The binder covered a mixed patch of the target's surface: an aromatic and aliphatic centre, formed by residues from helices, strands and loops, ringed by acidic and basic side chains. The target was a ubiquitin-like domain-containing protein from an unclassified Candidatus Arthromitus, and the sequence shown may be one domain of it. The binder was an antibody Fv, a heavy and a light variable domain. All the structures, and all the effects on binding described here, were computed; none was measured in an experiment.

Target: MVYIQVCIPEKNRIYDFKISTQLNIATLKSLILEAVYNVKYDNEFIRENYLFLSFNDNKKLEDDLTIDDYAIHNGEKFLLI

Starting binder: VH: EVKLLESGPGLVQPSQTLSLTCTVSGFSLTDYGVSWVRQPPGKGLEWIAAITRSGRTFYNSALKSRLSINRDTSKSQVFLKMNSLQTEDTAIYFCTRIQGTSAFEYWGPGTMVTVSS VL: DIQMTQSPPSLSASLGDKVTITCQASQDIDGWVAWYQQKPGKAPRQLIRYSSFRELGTPSRFSGSGSGRDFSFSISNVASEDIASYYCLQSYDGYTFGAGTKLEIK

Computed backbone of the complex, before any changes:
Amino acid sequence: MVYIQVCIPEKNRIYDFKISTQLNIATLKSLILEAVYNVKYDNEFIRENYLFLSFNDNKKLEDDLTIDDYAIHNGEKFLLI
Amino acid sequence: EVKLLESGPGLVQPSQTLSLTCTVSGFSLTDYGVSWVRQPPGKGLEWIAAITRSGRTFYNSALKSRLSINRDTSKSQVFLKMNSLQTEDTAIYFCTRIQGTSAFEYWGPGTMVTVSS
Amino acid sequence: DIQMTQSPPSLSASLGDKVTITCQASQDIDGWVAWYQQKPGKAPRQLIRYSSFRELGTPSRFSGSGSGRDFSFSISNVASEDIASYYCLQSYDGYTFGAGTKLEIK
Repeated sequence: MVYIQVCIPEKNRIYDFKISTQLNIATLKSLILEAVYNVKYDNEFIRENYLFLSFNDNKKLEDDLTIDDYAIHNGEKFLLI
Repeated sequence: EVKLLESGPGLVQPSQTLSLTCTVSGFSLTDYGVSWVRQPPGKGLEWIAAITRSGRTFYNSALKSRLSINRDTSKSQVFLKMNSLQTEDTAIYFCTRIQGTSAFEYWGPGTMVTVSS
Repeated sequence: DIQMTQSPPSLSASLGDKVTITCQASQDIDGWVAWYQQKPGKAPRQLIRYSSFRELGTPSRFSGSGSGRDFSFSISNVASEDIASYYCLQSYDGYTFGAGTKLEIK
């Protein structure tokens, strides 16, 4: 499990998540979208319209890679845009 | 500065194939998807097709059998092809950028397509 | 496909009125509705996203509300520059515009 912060500029808010390190980025986006926007977990149409970026360098995280693949640390901050 | 610009043939004949190009700047097609929306003269807006940042395609089901959307990300271009044109396909065609809450915040100025024999 | 039933098809208002336009979705789409203003000869302008969030630069007299299937868009203190056609858009599964509402000032 890892703790992350996700900034969603269109909501002007930062959300805290506790997540499994085995999740891929696509699944992580689905969980965030369900929690914030009540989007059904399996709605790929909506998920396709969001980027998940590292907050500090704006590097795009790829949907097929996992939290472990990126060596994400507790408290690391991201953007969903 | 985000910009989208449509280009197309203007006048086409029934039964021919429409080919439209949306040229974008200020963003990468690998970061944001693009959609096509049309509006017949004096009528409402109709969504046609979209291609997502990953290259997945979605179509208006009523038009799907006649449509193809694709892109060349290295040229910042999105292409719309519509077969078997009819006069009812006469419209202004807009391209838009898909963003965030799946809304169309950025629009091109549109290009008029007239289907007339 | 998701249908969006927009009403009324036209509206006539006096300056300073409050007007309300509605859209009903054929299924539950949570809050995935946007509202557009289109003036003649121009591309549409997005005013509201996700049911109720005003875009940057949208005057506060424009508001949206609703969730599930029933959505409303209101203009308080209608001004002459609000003469336009207005459209809802669902973006939950594919995209569907409502048929539009033409606002005129009497």

Residues are numbered sequentially along each chain, not by an antibody scheme. The prefixes H: and L: mark the binder's heavy and light chains; residues without a prefix belong to the target.

In the starting model, the heavy chain lay over one side of the patch. H:Asp31 in CDR-H1 formed a salt bridge with Lys60, and H:Arg53 in CDR-H2 formed one with Asp63, although H:Arg53 also sat near the like charges of Lys29 and Lys60. Further along CDR-H2, H:Thr52 and H:Ser54 hydrogen-bonded to Glu48, H:Arg56 formed a salt bridge with Glu44, and H:Phe58 packed on Phe45. CDR-H3 reached Asn49 through H:Ile98, and Glu10 and Tyr37 through H:Thr101. The light chain closed over the other side, with L:Trp32 packed among Tyr37, Val39, Ile46 and Tyr50, and L:Tyr92 against Ile46.

The first mutant carried H:Tyr32→Ile, in CDR-H1. In the parent, the tyrosine ring packed on Leu51. The predicted effect was positive, and the substitution was carried forward into a new parent. Yet H:Ile32 made no steady contact with the target, so the direct contacts did not account for the gain. One change nearby may have contributed: H:Arg53 no longer sat close to the like charge of Lys60.

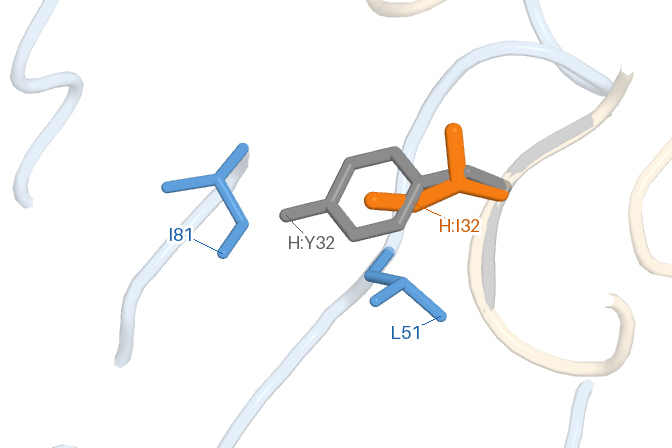
H:Tyr32→Ile beside target residues Leu51 and Ile81, with the old side chain in gray, the new one in orange and the target's residues in blue. These views use one predicted model apiece and draw its polar contacts as dashes; the text counts only contacts that most of the models share.

The next mutant combined H:Gly100→Thr + L:Asp93→Glu. H:Gly100, in CDR-H3, had joined its backbone to that of Asn49 by a hydrogen bond, while L:Asp93, in CDR-L3, came only loosely near Phe45. The predicted effect was strongly negative, and the parent was retained. H:Thr100 hydrogen-bonded to Glu10 and packed on Asn49 and Tyr50, but the backbone pairing with Asn49 was gone, as was the backbone hydrogen bond from H:Thr101 to Tyr50. L:Glu93 stayed as loosely placed as the aspartate. A side chain where glycine had none probably disturbed the loop, though the pair was never separated.

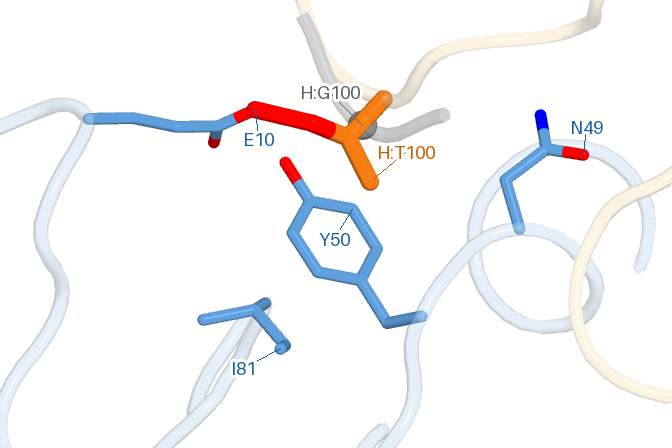
H:Gly100→Thr, with target residues Glu10, Asn49, Tyr50 and Ile81.

H:Thr52→Lys changed a CDR-H2 residue whose threonine both packed on Glu48 and hydrogen-bonded to it. For this mutant the predicted effect was strongly negative, so the parent stood. The model gave no reliable placement for the lysine, and hence no contacts to interpret. Opposite charges might have been expected to attract here; the likelier difficulty was the size of lysine in a place that had held a small side chain.

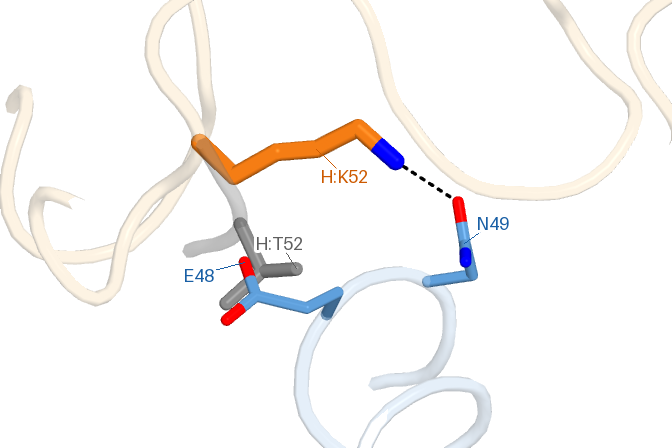
H:Thr52→Lys, with target residues Glu48 and Asn49.

Attention then moved to CDR-H3 and H:Thr101→Ser, a substitution that removes one methyl group. The parent's threonine hydrogen-bonded to Glu10 through its side chain, made backbone hydrogen bonds to Glu10 and Tyr50, and packed on Glu10 and Tyr37. The predicted effect was negative, and the parent was kept. H:Ser101 preserved all the hydrogen bonds but lost the packing, which suggests that the methyl group mattered. A new salt bridge between L:Arg49 and Glu10 did not make up the difference.

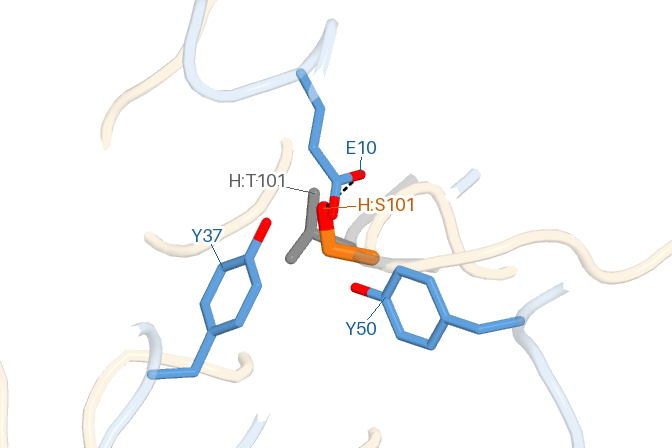
H:Thr101→Ser, with target residues Glu10, Tyr37 and Tyr50.

The following mutant joined H:Arg53→Phe + L:Asp30→Thr. H:Arg53 formed the salt bridge with Asp63, hydrogen-bonded to the backbone of Tyr50 and packed on Leu51, all despite lying near Lys29. L:Asp30, in CDR-L1, hovered near Tyr37 and Asn38. The predicted effect was strongly negative, and neither substitution was retained. H:Phe53 came only loosely near Arg47, Glu48 and Asp63, and L:Thr30 had no steady contact. The binder also shifted on the target, losing the salt bridge from H:Asp31 to Lys60, the backbone hydrogen bond from H:Thr101 to Tyr50, and the one from L:Arg49 to the backbone of Glu10. Phenylalanine has no charge with which to replace the arginine's pairing with Asp63, a probable part of the loss, but the two substitutions were not tested apart.

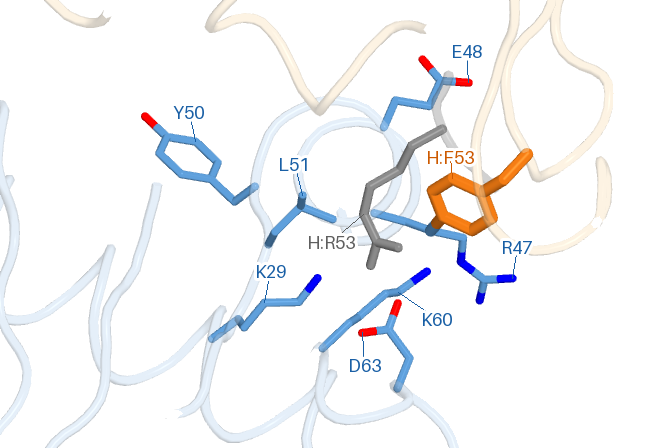
H:Arg53→Phe, with target residues Lys29, Arg47, Glu48, Tyr50, Leu51, Lys60 and Asp63.

H:Thr52→Arg returned to the CDR-H2 threonine that packed on and hydrogen-bonded to Glu48. Again the predicted effect was strongly negative, and the parent was unchanged. The arginine, too, could not be placed with confidence. Like lysine, it is long and positively charged, and its bulk probably outweighed any attraction to Glu48.

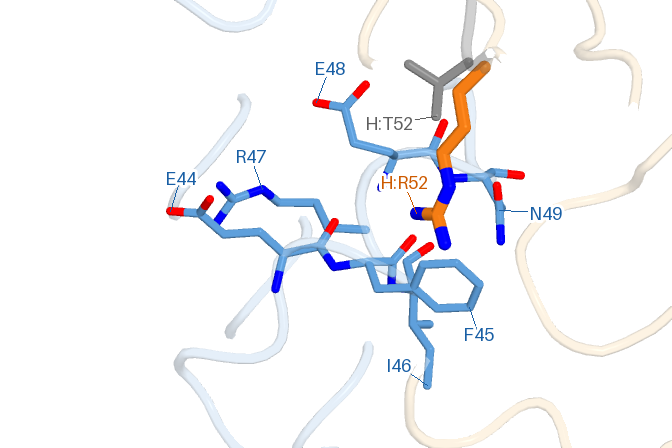
H:Thr52→Arg laid onto the parent's pose, with target residues Glu44, Phe45, Ile46, Arg47, Glu48 and Asn49.

In CDR-H1, H:Thr30→Ser altered a residue whose listed contact was a hydrogen bond from its backbone to Lys60. The predicted effect was neutral, and the parent was kept. H:Ser30 made the same backbone hydrogen bond. Since that contact does not depend on the side chain, the small loss of bulk would be expected to matter little.

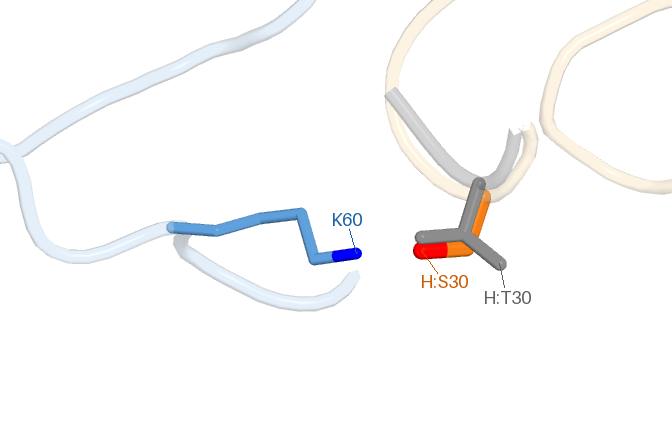
H:Thr30→Ser, with target residue Lys60.

L:Ser91→Arg placed a long, charged side chain in CDR-L3, where the serine had been only loosely near Phe45 and Ile46. The predicted effect was negative, and the parent remained in place. L:Arg91 was still only near those residues, and near Asn49 as well. Elsewhere, the backbone hydrogen bond from H:Thr101 to Glu10 disappeared, together with the hydrogen bond from L:Arg49 to the backbone of Glu10. The larger side chain had found no firm partner, and accommodating it may have cost these neighbouring contacts.

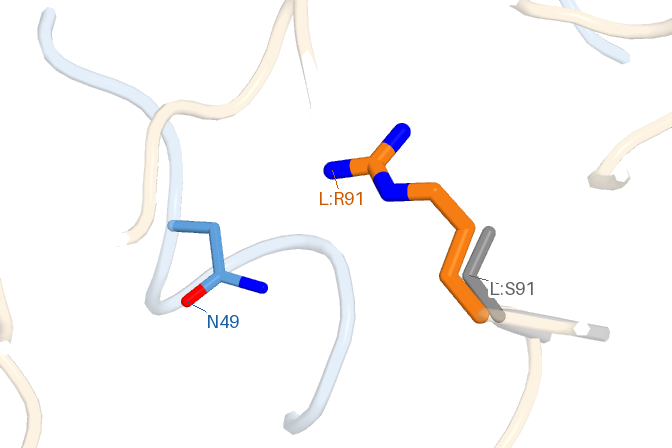
L:Ser91→Arg, with target residue Asn49.

With H:Thr101→Lys, the CDR-H3 threonine that hydrogen-bonded to Glu10 and packed on Glu10 and Tyr37 gave way to a long, basic residue. The predicted effect was strongly negative, and the substitution was not carried forward. No dependable position emerged for the lysine. Its charge is opposite to that of Glu10, so size, rather than repulsion from that residue, seems the likelier problem.

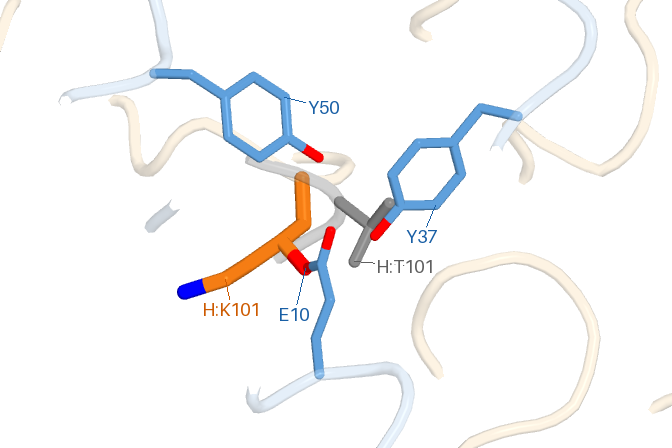
H:Thr101→Lys, with target residues Glu10, Tyr37 and Tyr50.

Two light-chain neighbours changed together in L:Arg49→His + L:Tyr50→Trp. The framework residue L:Arg49 packed on Glu10 and hydrogen-bonded to its backbone; L:Tyr50, in CDR-L2, packed on Tyr37. The predicted effect was negative, and the parent was kept. L:His49 came only loosely near Glu10, while L:Trp50 still packed on Tyr37. The visible loss therefore lay at position 49, where the shorter histidine probably could not reach as the arginine had, but the contribution of the tryptophan could not be separated.

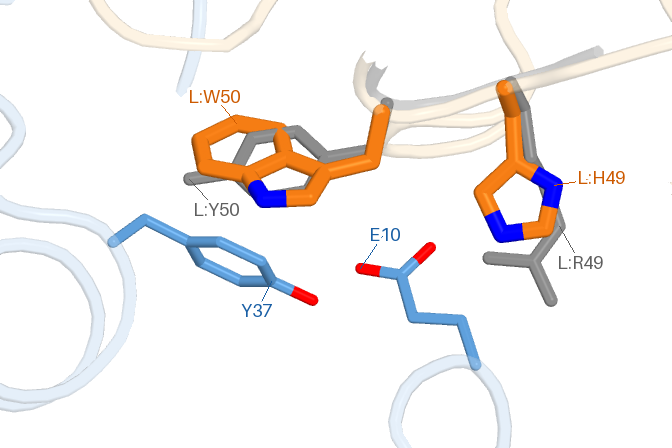
L:Arg49→His and L:Tyr50→Trp, with target residues Glu10 and Tyr37.

The mutant H:Asp31→Trp + H:Arg53→Gln altered both charged residues that gripped this edge of the target. H:Asp31 had formed the salt bridge with Lys60 and packed on Leu51; H:Arg53 had formed the one with Asp63, hydrogen-bonded to the backbone of Tyr50 and also packed on Leu51. The predicted effect was strongly negative, and the parent stood. The binder settled in a different pose, with H:Trp31 packed on Gln5, Cys7, Ile14, Phe55 and Lys77, and H:Gln53 packed on Phe55, hydrogen-bonded to its backbone and also bonded to Asn58. Neither new side chain carries a charge, so neither salt bridge could be kept, which may be why the original pose was abandoned.

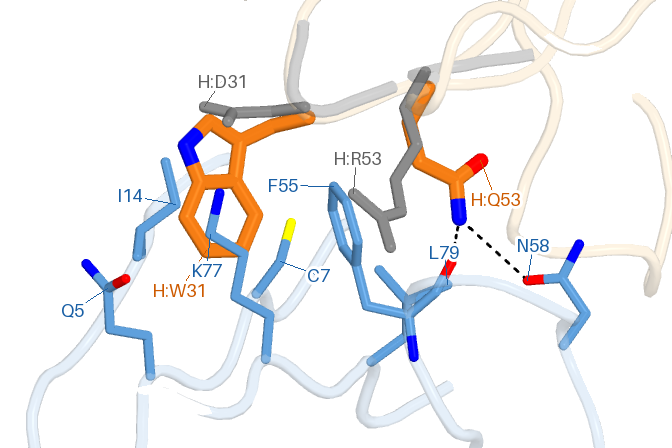
H:Asp31→Trp and H:Arg53→Gln, with the old binder laid onto the new pose and target residues Gln5, Cys7, Ile14, Phe55, Asn58, Lys77 and Leu79.

L:Gly94→Asp added a negative charge to CDR-L3, at a glycine that was only loosely near Phe45. The predicted effect was negative, and the glycine was retained in the parent. L:Asp94 was just as loosely placed near Phe45, and L:Arg49 even gained a salt bridge with Glu10. The contacts did not explain the loss.

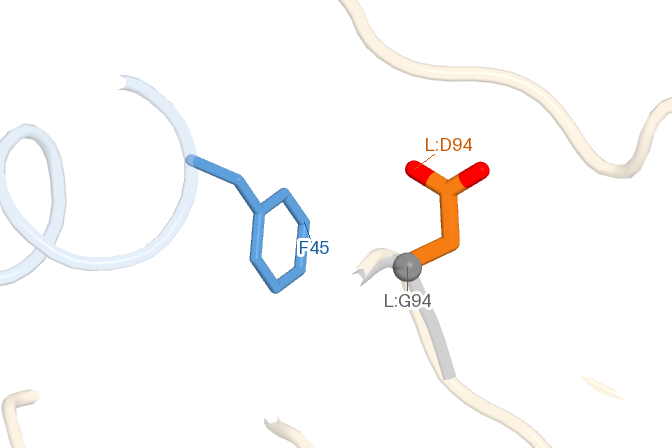
L:Gly94→Asp, with target residue Phe45.

Next came H:Thr101→Ile + L:Tyr50→Asp. The threonine's contacts were those already described with Glu10, Tyr37 and Tyr50, and the light-chain tyrosine packed on Tyr37. The predicted effect was strongly negative, and the parent was kept. Neither new side chain could be placed with confidence. Isoleucine cannot make the threonine's side-chain hydrogen bond and aspartate lacks the tyrosine's ring, so either substitution may have contributed.

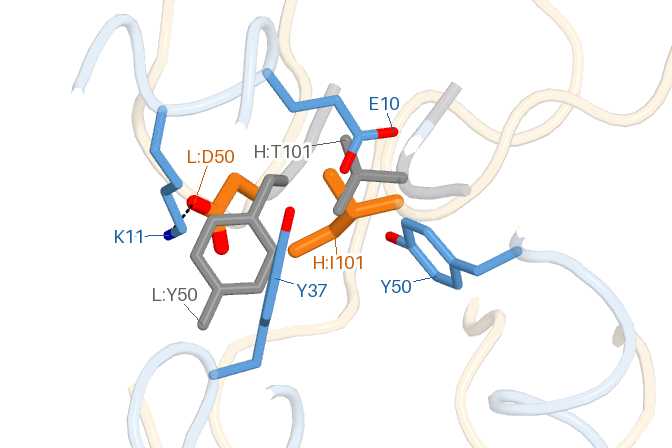
H:Thr101→Ile and L:Tyr50→Asp, with target residues Glu10, Lys11, Tyr37 and Tyr50.

L:Asp30→Val + L:Tyr95→Val put two small aliphatic residues into the light chain. L:Asp30, in CDR-L1, was only loosely near Tyr37 and Asn38, whereas L:Tyr95, in CDR-L3, packed on Phe45. The predicted effect was positive, and both substitutions were carried forward with H:Ile32 into a new parent. L:Val30 now packed on Asn38, and L:Val95 kept the contact with Phe45. In the heavy chain, H:Ile98 gained packing on Phe45 and H:Phe58 on Glu44. The smaller valine at position 95 may have left room for H:Ile98 at Phe45, but the gain could not be divided between the two substitutions.

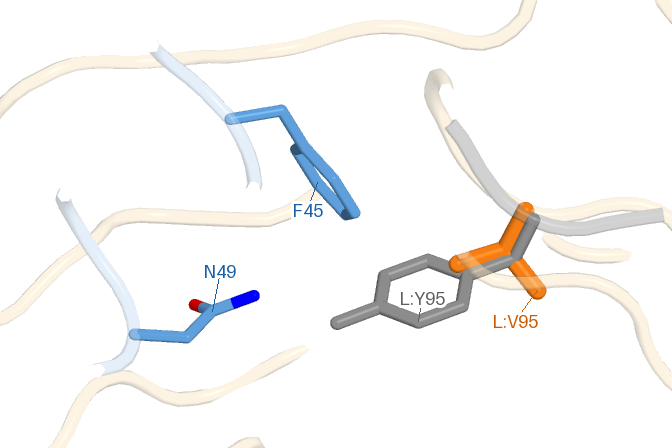
L:Tyr95→Val, with target residues Phe45 and Asn49.

L:Tyr92→Lys was then made in this new parent. The CDR-L3 tyrosine packed on Val39 and Ile46, hydrogen-bonded through its side chain to the backbone of Lys40, and made a backbone hydrogen bond to Asn43. The predicted effect was strongly negative, and the parent was unchanged. L:Lys92 kept only the backbone hydrogen bond to Asn43, and H:Arg56 lost its packing on Glu44. Lysine has no ring to lay against the nonpolar Val39 and Ile46, a likely reason for the loss.

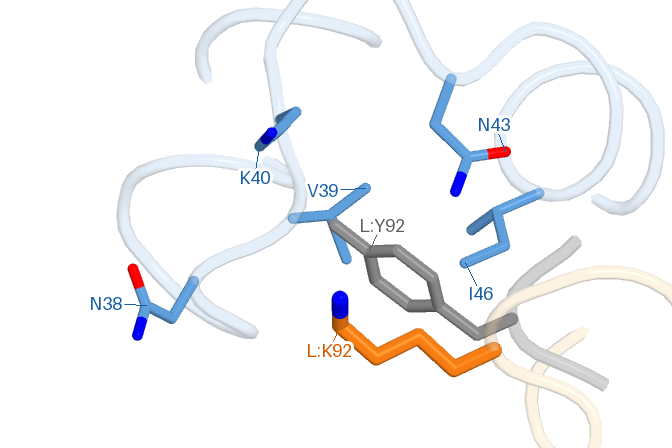
L:Tyr92→Lys, with target residues Asn38, Val39, Lys40, Asn43 and Ile46.

L:Tyr92→Trp changed the same tyrosine, with its packing on Val39 and Ile46 and its hydrogen bonds to Lys40 and Asn43, but kept an aromatic side chain. The predicted effect was negative, and the tyrosine stayed. L:Trp92 packed more widely, on Asn38, Val39, Lys40 and Ile46, and retained the backbone hydrogen bond to Asn43. What it lacked was the side-chain hydrogen bond to the backbone of Lys40, which the extra packing apparently did not repay.

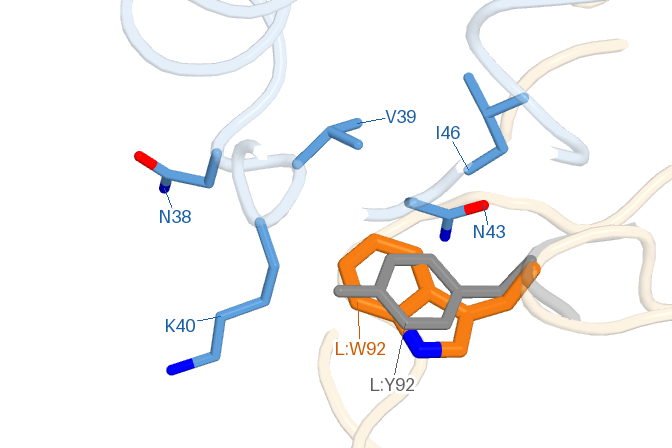
L:Tyr92→Trp, with target residues Asn38, Val39, Lys40, Asn43 and Ile46.

The best design overall was therefore the parent of these last two mutants, which differed from the starting binder by H:Tyr32→Ile, L:Asp30→Val and L:Tyr95→Val. Its predicted improvement over the start was large, and its interface was modelled with confidence.

Final binder: VH: EVKLLESGPGLVQPSQTLSLTCTVSGFSLTDIGVSWVRQPPGKGLEWIAAITRSGRTFYNSALKSRLSINRDTSKSQVFLKMNSLQTEDTAIYFCTRIQGTSAFEYWGPGTMVTVSS VL: DIQMTQSPPSLSASLGDKVTITCQASQDIVGWVAWYQQKPGKAPRQLIRYSSFRELGTPSRFSGSGSGRDFSFSISNVASEDIASYYCLQSYDGVTFGAGTKLEIK

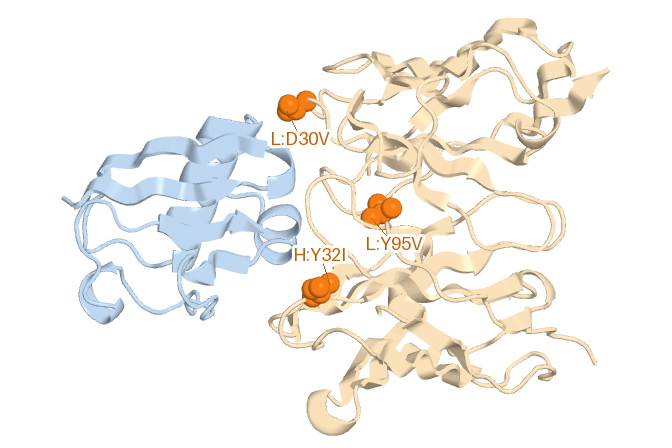
The whole final complex, with the target in pale blue, the binder in pale orange, and the side chains that differ from the start, H:Ile32, L:Val30 and L:Val95, as orange spheres.

Taken together, the predictions favor a binder that meets this target with small polar side chains at its acidic contacts, an aromatic one on its nonpolar surface, and charges set against their opposites. At Glu48, they favor a compact H:Thr52; both long basic replacements were strongly disfavored. At Glu10 and Tyr37, they favor H:Thr101, which combines a hydrogen bond with a methyl group: serine lost the packing and lysine fared much worse, as did isoleucine, though only alongside a second substitution. H:Gly100 is probably best left without a side chain, with the same caution about a paired change.

At the charged edge, H:Asp31 facing Lys60 and H:Arg53 facing Asp63 appear worth keeping, since every mutant that lost either residue was strongly disfavored, although always in combination. On the light chain, L:Tyr92 seems to need both its ring, for Val39 and Ile46, and its hydrogen bond to the backbone of Lys40. L:Arg49 and L:Tyr50 probably serve Glu10 and Tyr37, but they were tested only in combinations. Near Phe45, the predictions favor avoiding a bulky charge at L:Ser91 or an acid at L:Gly94.

Some positions tolerated or rewarded change. H:Thr30 contributed through its backbone, so serine served equally well. Isoleucine was preferred at H:32 for reasons the contacts left largely open, and valines at L:30 and L:95 were favored as a pair. The broader lesson is that added size, charge or contact area did not by itself improve the prediction; what mattered more was whether a new side chain preserved the contacts already around it.